Student: How does a small helical binder grip a site where greasy side chains lie among charged ones? The target is a Snf7 family protein from Nitrososphaerota.

Target: MRFAFWKRRKQERKLSMSDVLERLSLIRARLSRRVKEIEVKHRELFEQVVKAHLEKDEEKAAMYAEELAELRKMHRRVAHASLLLEGVIHRIEAVKDLSSASKIIIPLKDVLAAASQEVRGAAPAASDSLVELMDMIEDLSVNVGDVPEAVGMSPQLSEEARKILDEASAIAAQRGRREKP

Starting binder: MSISELIEEIERQADRAAETGSSEDLERLVRLIRELMEPSRGESGDQRILIRILAFFYLLFAVLAPQ

Tutor: It must bury hydrophobic surface without stranding charges. All the complexes here are modeled, and the outcomes are predictions drawn from them, not measurements. Each trial alters the template, the best design so far. Changed positions are the binder's, and the residues they touch are the target's.

Student: The first trial changes E to R at position 8, which has no steady contact, and L to V at 60, which rests on A81 and A115. Does predicted binding weaken or strengthen?

Tutor: Neither. Binder R8 nears the like-charged R23 and V60 meets V119, both apparently tolerated.

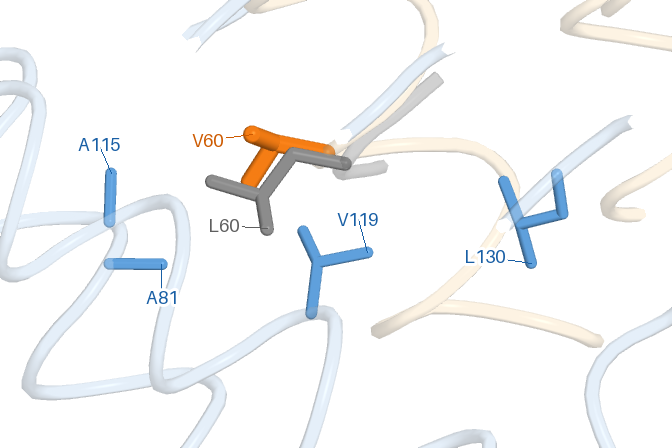
L to V at 60 near target A81, A115 and V119, with the old side chain gray, the new orange and target residues blue. Dashes in these pictures mark polar contacts in a single prediction; a bond that most other predictions lack is treated as absent in the text.

Student: Which way does modeled affinity move with I to V at 49, against I105, and R to V at 52, against L140?

Tutor: It stays put. Both valines keep those partners, adding A101 and I137 respectively, so smaller hydrophobic groups seem adequate.

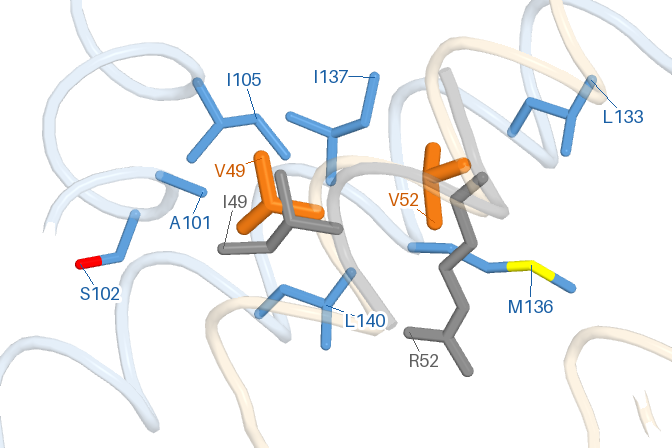
I to V at 49 and R to V at 52 near target I105, I137 and L140.

Student: Try I to F at 49, on I105, with F to I at 56, on L112, A115, M134 and I137. Does that hurt or help?

Tutor: Neither, by prediction. Binder F49 reaches L98, A101, S102 and L140, while I56 touches L108, L133 and I137. Gains may offset losses.

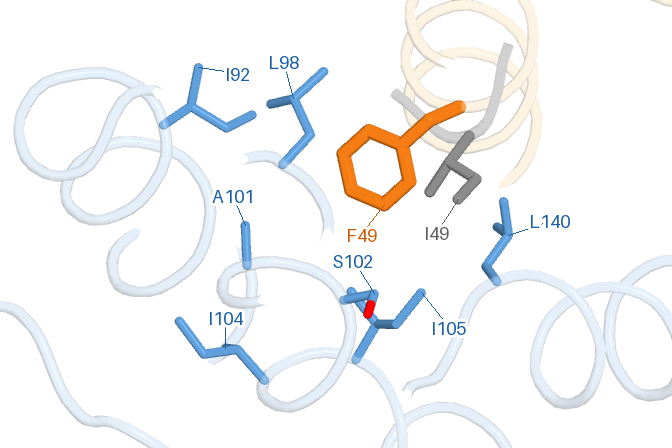
I to F at 49 near target L98, A101 and L140.

Student: Take R to Q at 52, on L140, and L to F at 54, on R23 and L24. Is the association weaker or stronger?

Tutor: Much weaker in the model. Glutamine keeps L140, but phenylalanine loses L24. The ring may fit poorly, though either change could be responsible.

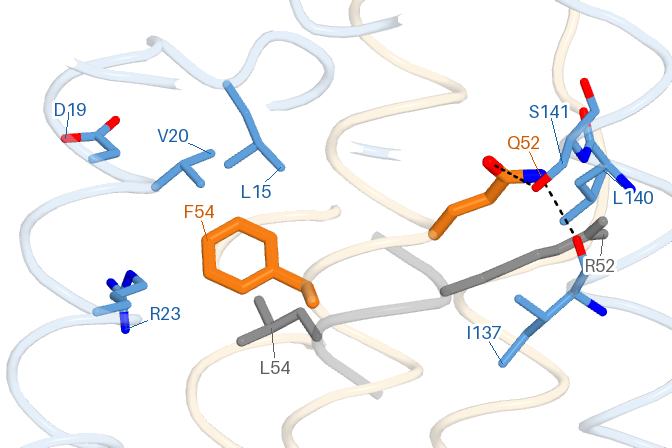
L to F at 54 and R to Q at 52 near target R23 and L140.

Student: Where does affinity go with D to E at 46, F to L at 61 and P to S at 66? The originals touch L98, then R30 and L31, and, faintly, R34 and M74.

Tutor: Nowhere much, as computed. Binder E46 shifts to S100 and A101, and S66 has no steady partner. Leucine keeps the ring's partners and adds I27, suggesting that 61 needn't be aromatic.

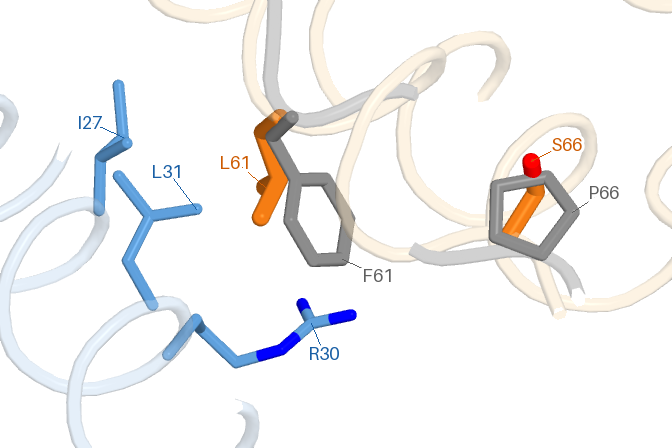
F to L at 61 and P to S at 66, with target I27, R30 and L31.

Student: Does it hurt or help to change L to Y at 26, grazing A126, and I to L at 49, on I105?

Tutor: The prediction says neither. Tyrosine meets L130, and leucine meets I104 and I105. Position 49 seems to accept varied hydrophobic shapes.

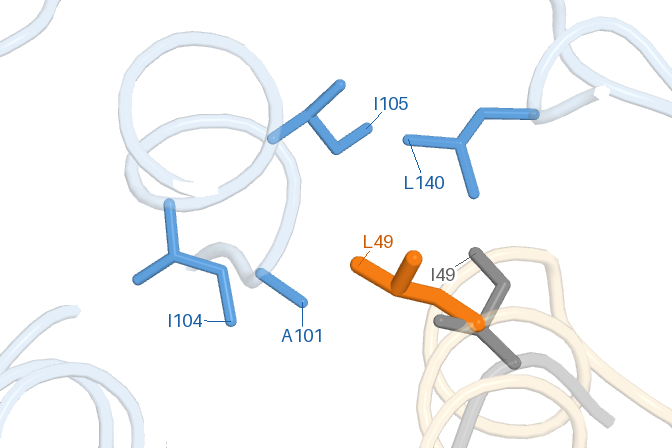
I to L at 49 near target I104 and I105.

Student: Binder E11 forms a salt bridge with target R23, and binder R34 with target E132. Do E to L at 11 and R to K at 34 weaken or strengthen binding?

Tutor: They weaken predicted binding greatly. Leucine only brushes R30, and lysine barely reaches E132. Losing both bridges is a plausible cause.

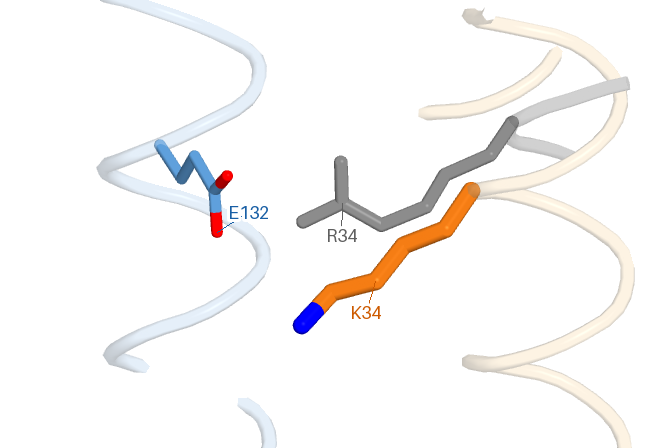
R to K at 34 beside target E132.

Student: What about E to G at 11, which bridges to R23, with D to E at 15, which bridges to R30? Up or down?

Tutor: Expected affinity holds level. Glycine makes no steady contact, while glutamate keeps the R30 bridge. The bridge from 11 looks dispensable here, casting suspicion on the previous change at 34.

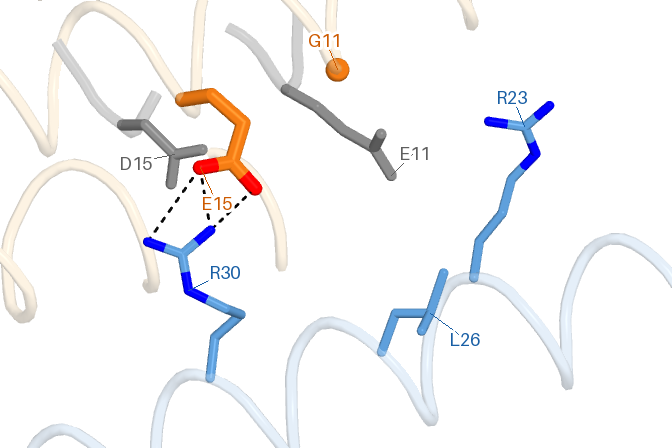
E to G at 11 and D to E at 15 near target R23 and R30.

Student: Do R to K at 52, on L140, and V to F at 63, on V119, hurt or help?

Tutor: They help in the model, and this becomes the template. Lysine lies against I137, while phenylalanine spans L112, V119 and L130. The ring plausibly fills hydrophobic space that valine leaves open, but the credit is shared.

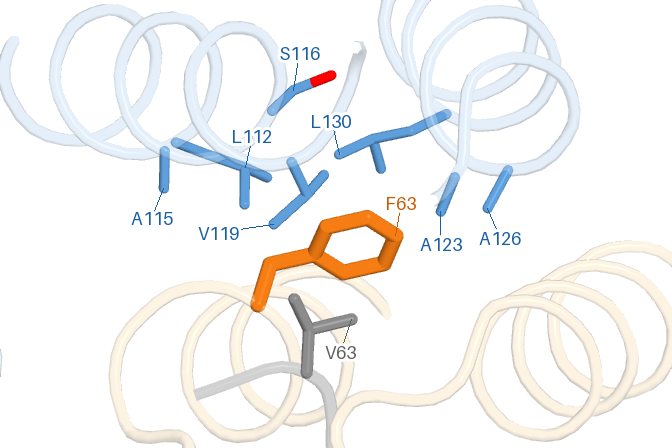
V to F at 63 among target L112, V119 and L130.

Student: Is binding weaker or stronger with E to K at 11, paired with R23, and K to N at 52, on I137?

Tutor: It is predicted to be far weaker, and the binder's placement is uncertain. Lysine may repel R23, and asparagine offers little hydrophobic surface, but no reliable contacts confirm this.

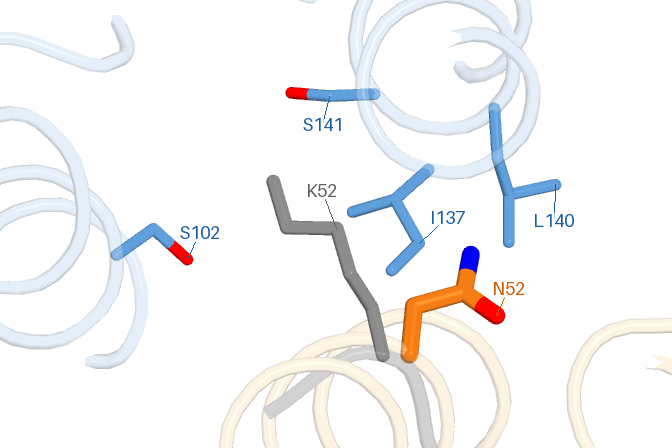
K to N at 52, overlaid on the template's pose, near target I137 and L140.

Student: Consider I to F at 51, L to W at 54 and L to Y at 60. The first grazes L15, the second touches R23 and L24, and the third A81, L108 and L112. Which way does affinity move?

Tutor: Sharply downward, by prediction, with no trustworthy arrangement of the complex. These larger rings may crowd the interface.

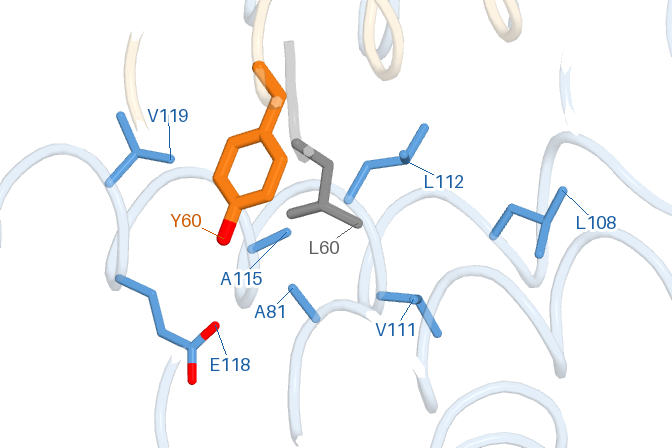
L to Y at 60 near target A81, L108 and L112.

Student: Now change L to Q at 50, F to Y at 57 and L to A at 60. Position 50 touches M17, V20, I92 and L98; 57 touches L24, I27, L85, V88, I105 and L108; and 60 touches A81, L108 and L112. Does that hurt or help?

Tutor: It hurts modeled binding badly. Glutamine loses M17 and I92, and alanine keeps only L108. Tyrosine hydrogen-bonds to the backbone of A81 and L85 but loses V88 and I105. Those bonds probably cannot repay the lost hydrophobic packing.

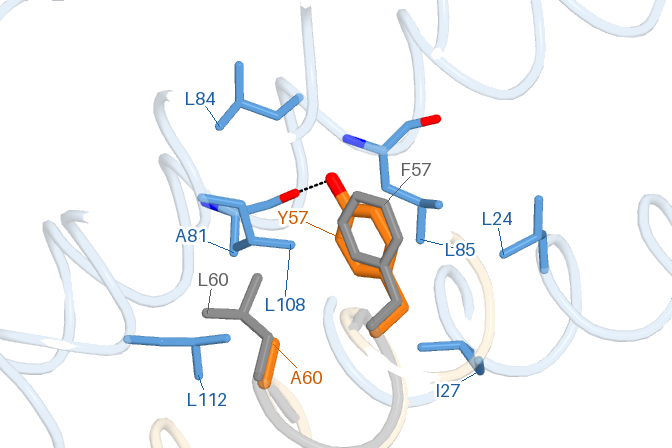
F to Y at 57 and L to A at 60 near target A81, L85 and L108.

Student: Take E to D at 8, barely touching R23; M to L at 37, on L133 and I137; and L to V at 64, on R77, V78 and V111. Weaker or stronger?

Tutor: Stronger, as computed, so the template now carries these too. Aspartate bridges to R23, leucine meets M136 and I137, and valine meets V111 and L112. Better charge pairing or packing could each contribute.

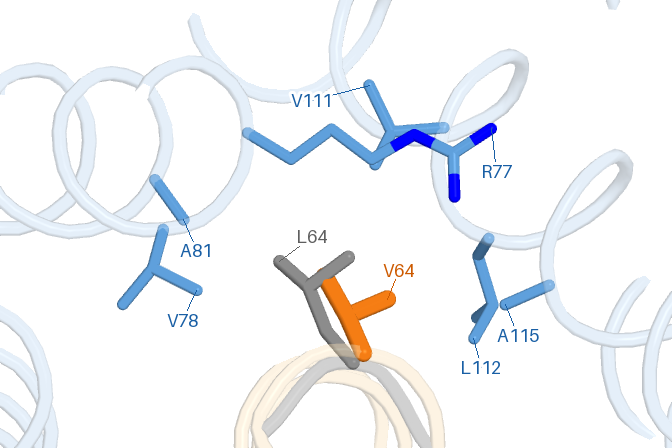
L to V at 64 near target V78, V111 and L112.

Student: Where does affinity go with E to K at 11, against R23 and R30; S to L at 23, on A123; and I to R at 53, on L24 and I105?

Tutor: The prediction falls steeply, and no dependable pose emerges. Lysine facing arginines and arginine entering a greasy patch are both suspects.

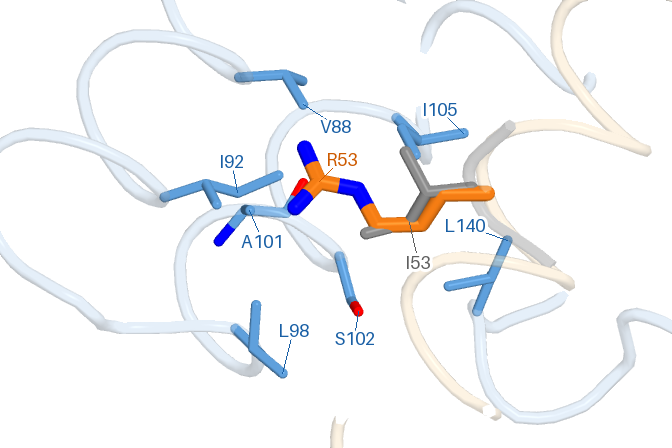
I to R at 53, overlaid on the template's pose, near target V88, I92 and I105.

Student: Do L to I at 59, on L130 and L133, and A to M at 65, on R34 and V78, hurt or help?

Tutor: They hurt considerably in the model. Isoleucine loses L130 and methionine loses V78. Altered branching or added bulk may unseat the end of this binder helix.

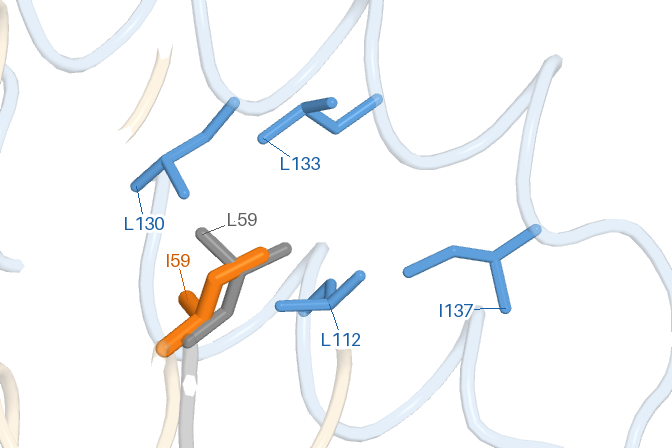
L to I at 59 near target L130 and L133.

Student: Do Q to M at 47, on K14, and A to I at 65, on R34 and V78, weaken or strengthen binding?

Tutor: They weaken it greatly, by prediction. Methionine meets L15, S16 and L98, and isoleucine keeps alanine's partners, which hardly explains the drop. Binder F63 and V64 lose L112, however, so bulk at 65 may displace its neighbors.

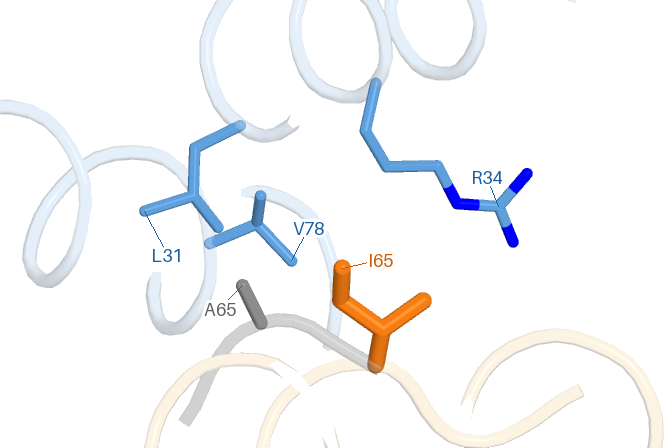
A to I at 65 near target R34 and V78.

Student: Which design is best overall?

Tutor: The template with binder D8, L37, K52, F63 and V64, predicted to bind far better than the start.

Final binder: MSISELIDEIERQADRAAETGSSEDLERLVRLIRELLEPSRGESGDQRILIKILAFFYLLFAFVAPQ

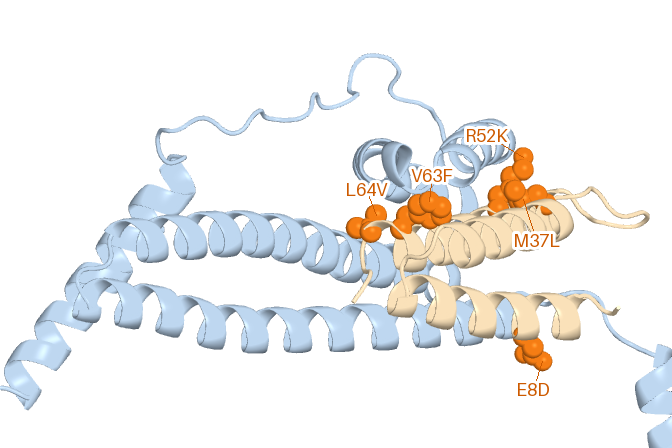
The final complex, target pale blue and binder pale orange, with side chains that differ from the start as orange spheres.

Student: What does this target want?

Tutor: The predictions favor a hydrophobic third helix on the binder, with L50, I53, L54, F57, L59 and L60 carrying the interface and F63 reaching target L112, V119 and L130. Around it, they favor acidic residues facing target R23 and R30, and binder R34 facing target E132. Binder position 49 accepts varied hydrophobic residues.

They disfavor lysine at binder position 11, short polar amides at 52, rings at 54, bulk at 65, and polar groups in the greasy center. Every trial combines changes, so each preference remains an inference.